# Mutating a nanobody against a DUF736 domain-containing protein

The target is a bacterial DUF736 domain-containing protein: MANIGTFTAQNNGFTGTVRTLTLNVKARFIPCDKSSEHAPDFRIQTLGGYDIGAAWQKISQAERPYLSVTLDDPSFPATLYARLIEEENGKHQLIWSRSKPSA

The starting nanobody, numbered sequentially rather than by an antibody scheme: EVQLVESGGGVVQPGGSLRLSCAASGFLSSKFFLYWYRQAAGIERELIASIGSSGWIYYVDSVKGRFTISRDNSENTMYLQMNSLRAEDTGLYYCTAKDFGGTADFGYARIYWGQGTLVTVSS

Predicted structure:
């Protein structure tokens, strides 16, 4: 697993940067009005409004809240799966994993 | 060391409301996640709501829309506003504080429990 971003809570959403060896983009998690139970709680856009992903509120087996995050773009060889996790002082980290997070 | 004390439980009619409080003695740092659990007779303790230091909130489906969790870090206090109460909400309500180590330590926590406050919804 790798840390691919740092985000700060703003305006009922989050703002930060996604950084990998090939990505360096500023992004926003924007709250969505859910139309169904399976609809995402957030959509994820670059600062120019380009949709790059979605997020769902989840809770871990240890009962730690997180967002389950997918990032995808035609230039990616595969969907990126990550978790957005709150740490101390409102800092949120985007933690990538090779496999889709269960739960 | 953190000690947690719940209050606000009582007897209420179906459809009624109660507000639970969880006061902490000692410092609640911004890294603690705070929780409400309930335990009905003959059932294991279940998570019902949680709140992070930045107001990140999770509810189980059975209480969504009826219960509201909040925290006031300046008063070291967490609240649970319970509306539209039903008989199945009867139980002992516990507050809990969890300190997770870093992002890599999923599944590990230092855990502090309160002693519980009783909520009875009687028809």

All structures and binding effects described here are predicted by computation rather than measured in a laboratory.

## Step 1

Q: How does the nanobody fare with phenylalanine 100 to tyrosine, threonine 103 to isoleucine and alanine 104 to tyrosine, all in its CDR3 loop?

A: The calculation favors this variant, which becomes the parent sequence. Tyr100 adds a hydroxyl and hydrogen bonds to the backbone of target Ala62, Glu63 and Arg64. Ile103 loses a backbone hydrogen bond to target Glu87 but reaches Gln93 and Ile95, while Tyr104 covers target Met1 and Ile95, which alanine missed. Both polar and hydrophobic gains may contribute.

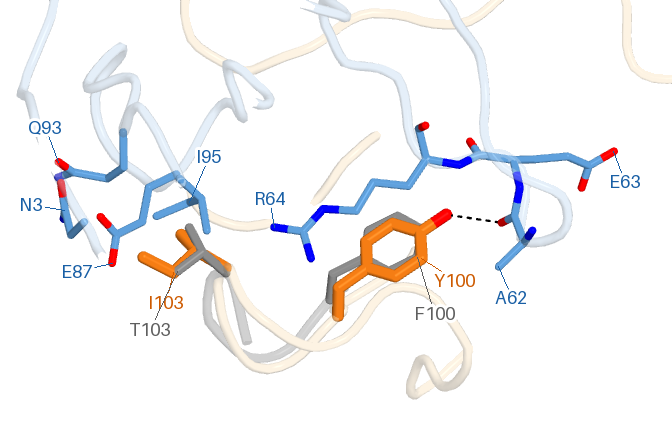
Threonine 103 to isoleucine and phenylalanine 100 to tyrosine, with old side chains gray, new ones orange and target residues, including Arg64 and Ile95, blue. Only one of the repeated predictions is pictured each time, with dashes for its possible hydrogen bonds; the text goes by what most predictions agree on, which may be fewer bonds.

## Step 2

Q: What follows from serine 53 to arginine in CDR2, plus glycine 102 to aspartate, tyrosine 104 to leucine and phenylalanine 106 to glutamate in CDR3?

A: The set is disfavored, and no reliable binding arrangement emerges. In the parent sequence, Ser53 hydrogen bonds to target Glu86, and Phe106 rests against target Arg64, Tyr66, Arg83 and Ile85. The new charges may disturb these contacts.

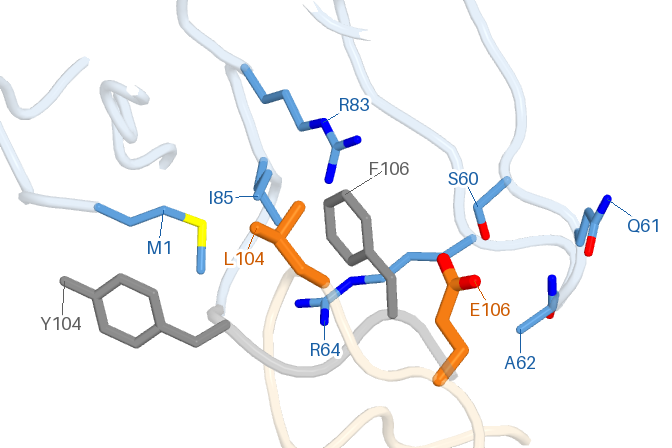
Phenylalanine 106 to glutamate and tyrosine 104 to leucine, overlaid on the parent pose near target Met1, Arg64 and Ile85.

## Step 3

Q: What about glycine 52 to aspartate in CDR2, with tyrosine 100 to asparagine, glycine 102 to aspartate and tyrosine 104 to glutamine?

A: The calculation strongly disfavors them and cannot place the nanobody with confidence. Plausibly, the aromatic rings are missed and Asp52 repels nearby target Glu86.

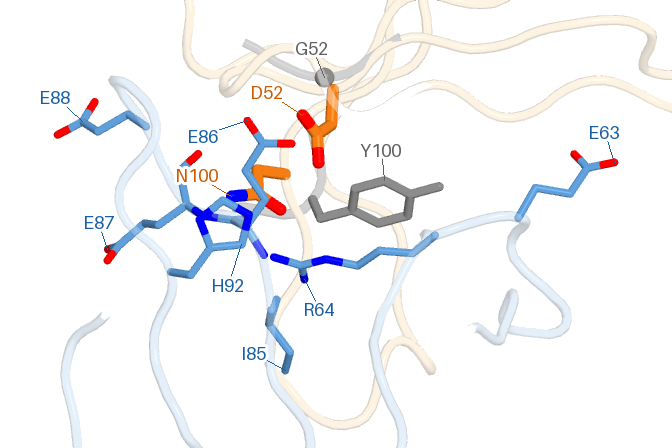
Tyrosine 100 to asparagine and glycine 52 to aspartate, overlaid on the parent pose near target Arg64 and Glu86.

## Step 4

Q: How do phenylalanine 33 to isoleucine in CDR1, glycine 52 to leucine in CDR2, and lysine 98 to arginine and glycine 101 to proline in CDR3 fare?

A: They are favored and carried forward. Leu52 takes over the packing against target Pro65 and Glu86 that Ile33 largely gives up, suggesting a complementary exchange of bulk. Arg98 keeps the salt bridge to target Glu63 and adds a hydrogen bond to the Ala62 backbone, while Pro101 newly engages target Arg64.

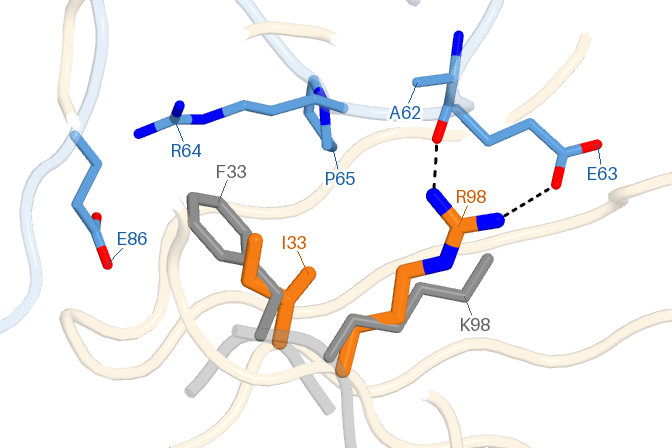
Phenylalanine 33 to isoleucine and lysine 98 to arginine, beside target Glu63, Pro65 and Glu86.

## Step 5

Q: What is the effect of proline 101 to aspartate with isoleucine 103 to tyrosine?

A: This pair is disfavored by the calculation. Asp101 loses proline's packing and backbone hydrogen bond with target Arg64. Tyr103 meets the same target residues as isoleucine, so its extra bulk seems to offer little in return.

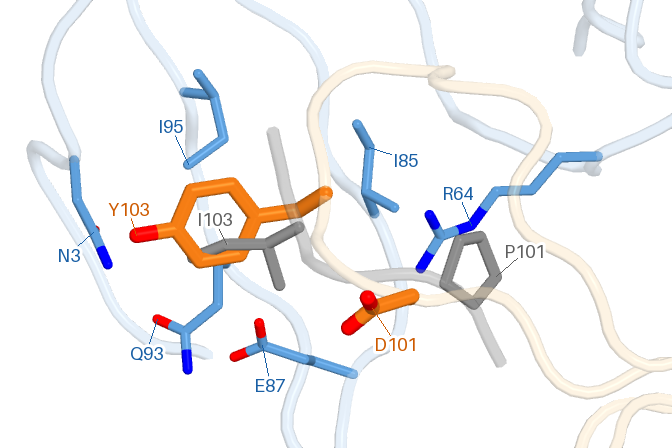
Isoleucine 103 to tyrosine and proline 101 to aspartate, near target Arg64, Glu87 and Ile95.

## Step 6

Q: What happens with lysine 31 to threonine in CDR1, serine 50 to aspartate in CDR2 and isoleucine 103 to valine?

A: The variant is strongly disfavored, and its placement is uncertain. Lys31 and Ser50 only graze target Glu88 and Pro65, respectively, so their contacts explain little. Burying a charge beside that nonpolar proline is one possible cost.

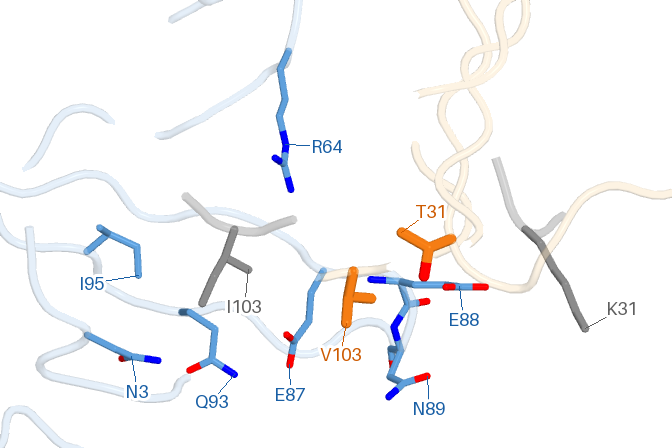
Isoleucine 103 to valine and lysine 31 to threonine, overlaid on the parent pose near target Glu88 and Ile95.

## Step 7

Q: How does the calculation treat tryptophan 56 to threonine in CDR2 with proline 101 to glutamate?

A: It disfavors them. Trp56 spreads over target Phe14, Tyr66, Leu67, Glu86 and His92, a surface that threonine hardly reaches. Glu101 also lets go of target Arg64, so either loss could matter.

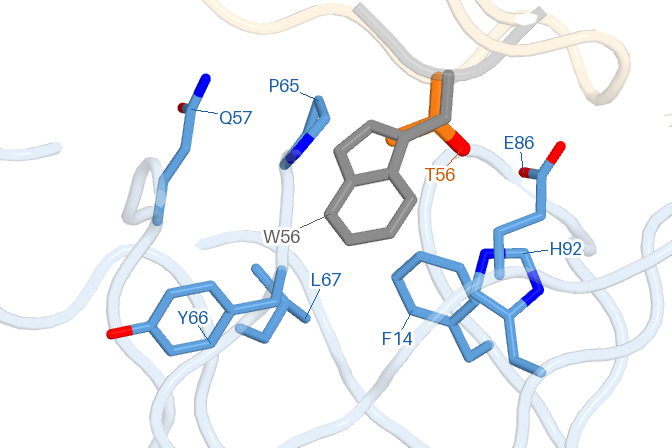
Tryptophan 56 to threonine, facing target Phe14, Tyr66 and Leu67.

## Step 8

Q: What does isoleucine 111 to serine, in CDR3, do alone?

A: It is favored and enters the parent sequence. Neither residue holds a target contact, so any effect is presumably indirect. Elsewhere, Phe106 gains contact with target Met1, Tyr108 hydrogen bonds to the backbone of target Gln61, and framework Asp61 no longer sits near the like charge of target Glu37.

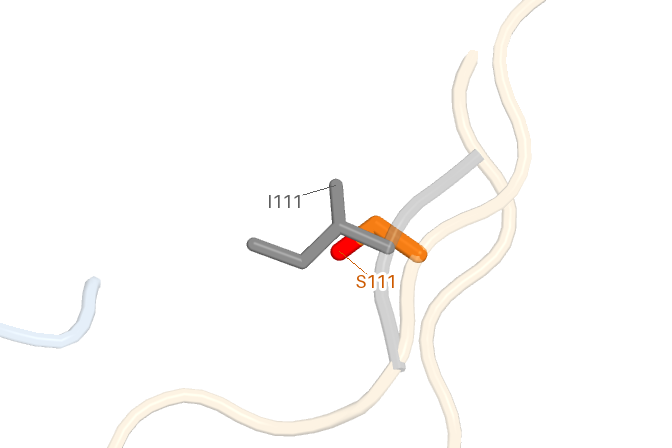
Isoleucine 111 to serine, with no target residue close enough to draw.

## Step 9

Q: What comes of serine 53 to isoleucine with glycine 102 to serine?

A: The calculation favors the pair, and both are kept. Ile53 gives up serine's side-chain hydrogen bond to target Glu86, retains the backbone one, and lies against target Glu86, Glu88 and Gly90. Ser102 preserves glycine's backbone bond to target Arg64. The added packing may outweigh the lost bond, though neither mutation is tested alone.

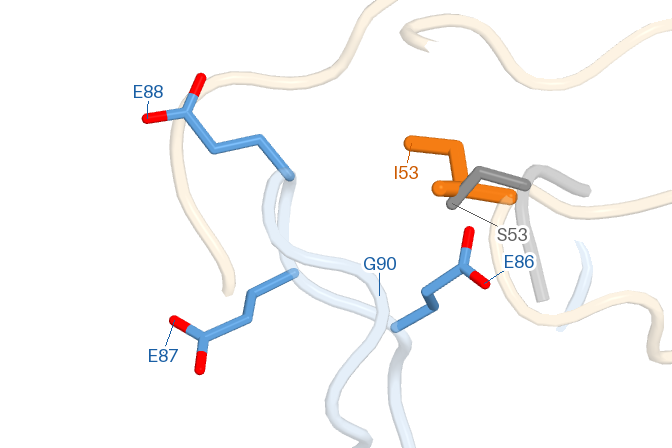
Serine 53 to isoleucine, beside target Glu86, Glu88 and Gly90.

## Step 10

Q: How do leucine 52 to glycine and serine 102 to glycine fare together?

A: They are strongly disfavored. Without a side chain, Gly52 loses target Pro65 and only brushes Glu86, whereas Gly102 still bonds to target Arg64. The space left by leucine is the likelier cause.

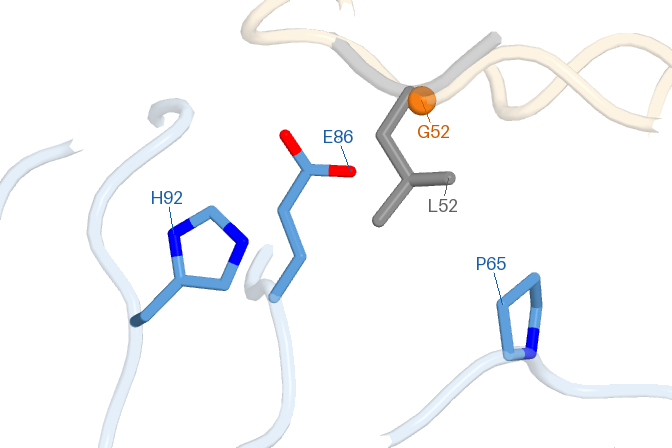
Leucine 52 to glycine, near target Pro65, Glu86 and His92.

## Step 11

Q: What results from phenylalanine 32 to leucine in CDR1, with leucine 52 to glycine, isoleucine 53 to alanine and tyrosine 104 to leucine?

A: The calculation disfavors this set by a wide margin. Position 32 has no stable target contact either way. Gly52 loses target Pro65, Ala53 keeps only its backbone bond to target Glu86, and Leu104 loses target Ile95. The smaller side chains probably leave the interface underfilled.

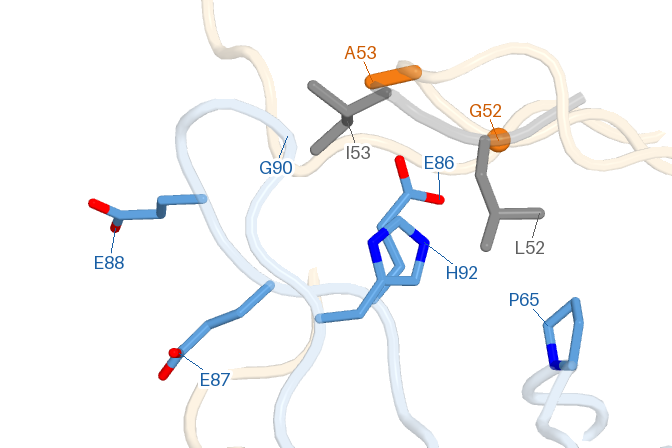
Isoleucine 53 to alanine and leucine 52 to glycine, near target Pro65, Glu86 and Glu88.

## Step 12

Q: What about tryptophan 56 to serine, with aspartate 99 to lysine, isoleucine 103 to valine and phenylalanine 106 to aspartate in CDR3?

A: The result is about neutral, and the parent sequence stays. Ser56 sheds tryptophan's broad packing, while Val103 keeps isoleucine's partners. Lys99 reaches target Glu88, and Asp106 trades target Arg83 and Ile85 for a salt bridge with Arg64 and a hydrogen bond to Ser60. Gains and losses may cancel.

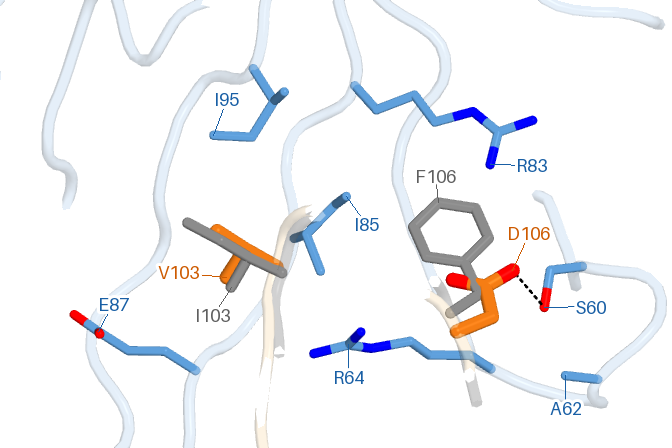
Isoleucine 103 to valine and phenylalanine 106 to aspartate, near target Ser60, Arg64 and Ile85.

## Step 13

Q: What is the effect of serine 54 to methionine in CDR2?

A: It is strongly disfavored, leaving no dependable model of the complex. Ser54 hydrogen bonds to target Glu86 through both backbone and hydroxyl, and sits against target Gly90. Methionine lacks the hydroxyl and is probably too long for this space.

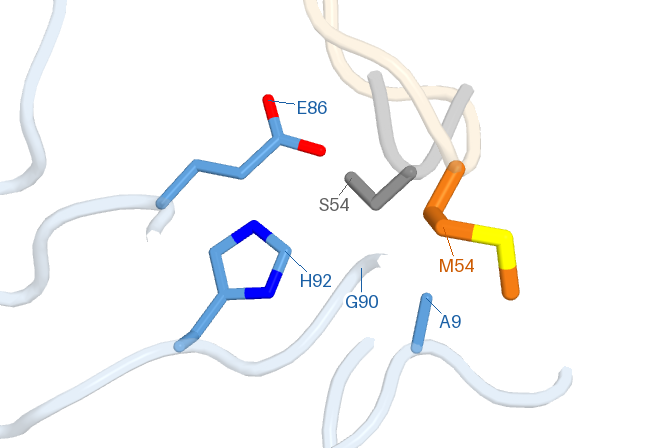
Serine 54 to methionine, beside target Glu86, Gly90 and His92.

## Step 14

Q: How does tryptophan 56 to histidine fare with phenylalanine 106 to serine and glycine 107 to asparagine in CDR3?

A: The calculation has no clear preference, so the parent sequence stands. His56 retains only target Phe14, Ser106 loses target Arg83 and Ile85, and position 107 stays marginal. Tyr100 gains a hydrogen bond to the backbone of target Arg64, but the contacts do not fully explain this tolerance.

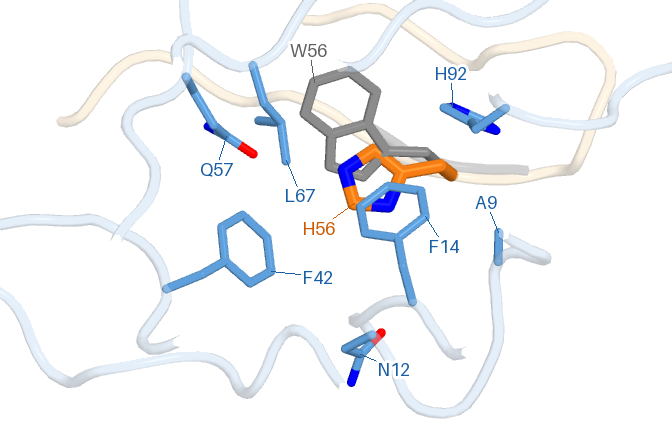
Tryptophan 56 to histidine, facing target Phe14, Gln57 and Leu67.

## Step 15

Q: What follows from tyrosine 35 to histidine in CDR1, tyrosine 58 to methionine in CDR2, arginine 98 to histidine and proline 101 to lysine?

A: The outcome is essentially unchanged, and none is kept. His35 preserves the hydrogen bond to the backbone of target Glu63, Met58 still covers target Ile59, and position 101 remains peripheral. His98 loses the salt bridge to target Glu63, perhaps offset by a new hydrogen bond from Tyr100 to target Glu86.

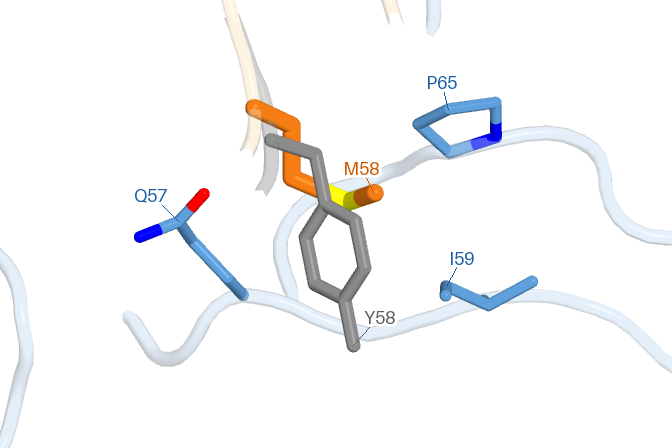
Tyrosine 58 to methionine, near target Gln57, Ile59 and Pro65.

## Step 16

Q: What happens with tyrosine 35 to methionine and tyrosine 58 to threonine?

A: The calculation disfavors the pair. Met35 loses the hydrogen bond to the backbone of target Glu63, and Thr58 touches target Gln57 but no longer Ile59. The variant in step 15 preserves both features, which may explain the difference.

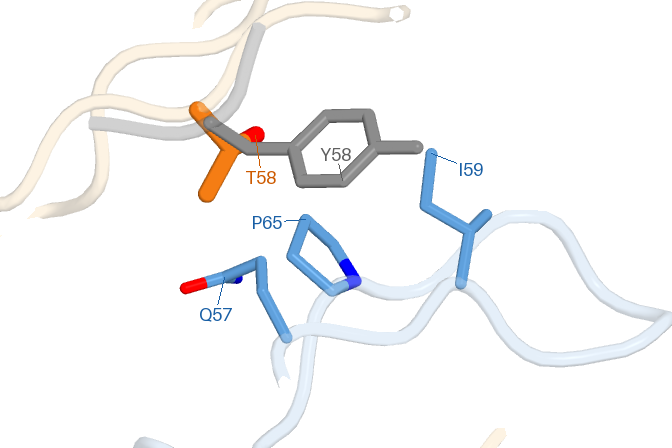
Tyrosine 58 to threonine, near target Gln57, Ile59 and Pro65.

## Step 17

Q: How do isoleucine 53 to serine and tyrosine 100 to arginine fare?

A: They are strongly disfavored, even though Ser53 regains a hydrogen bond and Arg100 forms a salt bridge, both with target Glu86. Isoleucine's packing disappears, as do tyrosine's bonds to the backbone of target Ala62 and Glu63. The new polar contacts apparently cannot replace them.

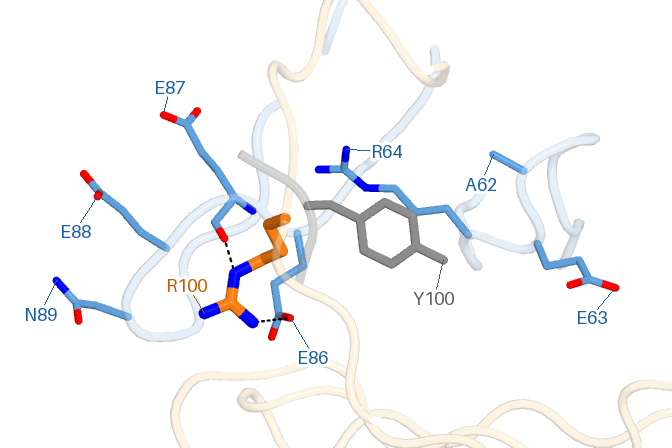
Tyrosine 100 to arginine, among target Ala62, Glu63, Arg64 and Glu86.

## Step 18

Q: What does tyrosine 104 to valine do alone?

A: It is disfavored by the calculation. Tyrosine lies against target Met1 and Ile95, whereas valine only skims Met1. With no other contact changing, this hydrophobic patch appears to need the ring's reach.

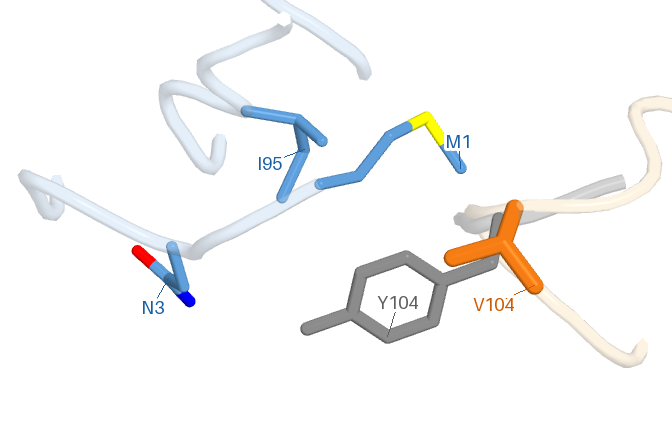
Tyrosine 104 to valine, beside target Met1, Asn3 and Ile95.

## Step 19

Q: What comes of tyrosine 58 to phenylalanine, isoleucine 103 to tryptophan, tyrosine 104 to isoleucine and glycine 107 to valine?

A: The combination is disfavored. Phe58 keeps tyrosine's contacts, but Trp103 loses target Gln93, and neither Ile104 nor Val107 holds onto the target. Given step 18, removing Tyr104 probably contributes.

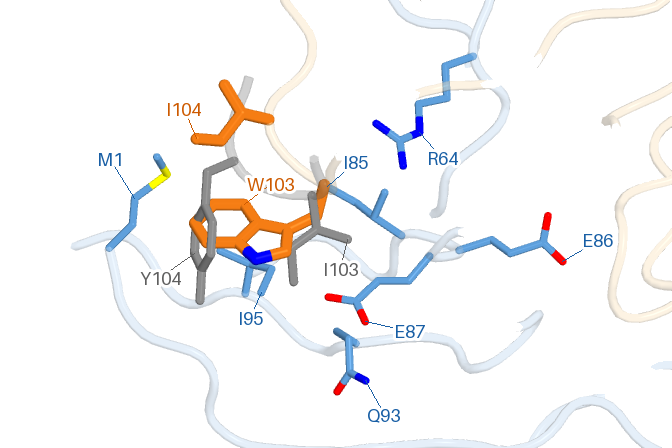
Isoleucine 103 to tryptophan and tyrosine 104 to isoleucine, near target Met1, Gln93 and Ile95.

## What the predictions favor

The best design is the parent sequence from step 9, which includes the mutations of steps 1, 4 and 8. It is strongly favored over the start and has a confidently modelled interface.

Its sequence is: EVQLVESGGGVVQPGGSLRLSCAASGFLSSKFILYWYRQAAGIERELIASILISGWIYYVDSVKGRFTISRDNSENTMYLQMNSLRAEDTGLYYCTARDYPSIYDFGYARSYWGQGTLVTVSS

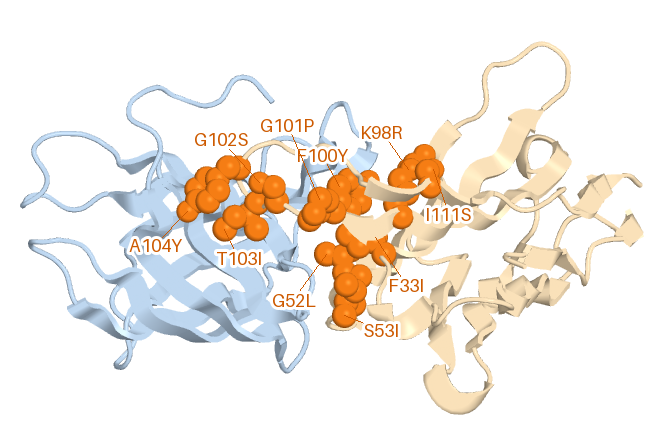
The whole final complex, with the target pale blue, the nanobody pale orange and side chains that differ from the start as orange spheres.

Around target Glu86, the predictions favor aliphatic bulk at binder positions 52 and 53, followed by a small hydrogen-bonding serine at 54. Along target Ala62 to Pro65, they favor hydrogen-bond donors: binder Tyr35, framework Tyr37 and Tyr100, with Arg98 adding an apparently replaceable salt bridge. Over target Met1, Ile85 and Ile95, they favor a branched hydrophobic residue at binder position 103 and a tyrosine ring at 104. Binder position 58 appears to need enough length to reach target Ile59. Trp56 and Phe106 add packing but can be exchanged in some combinations.

Among these positions, only 54 and 104 are tested alone, and the predictions argue against a long nonpolar residue at the first or a short one at the second. Combined mutations also suggest avoiding aspartate at 50, 52 or 102, shrinking 52 or 53, and trading the hydrogen bonds of Tyr100 for a salt bridge.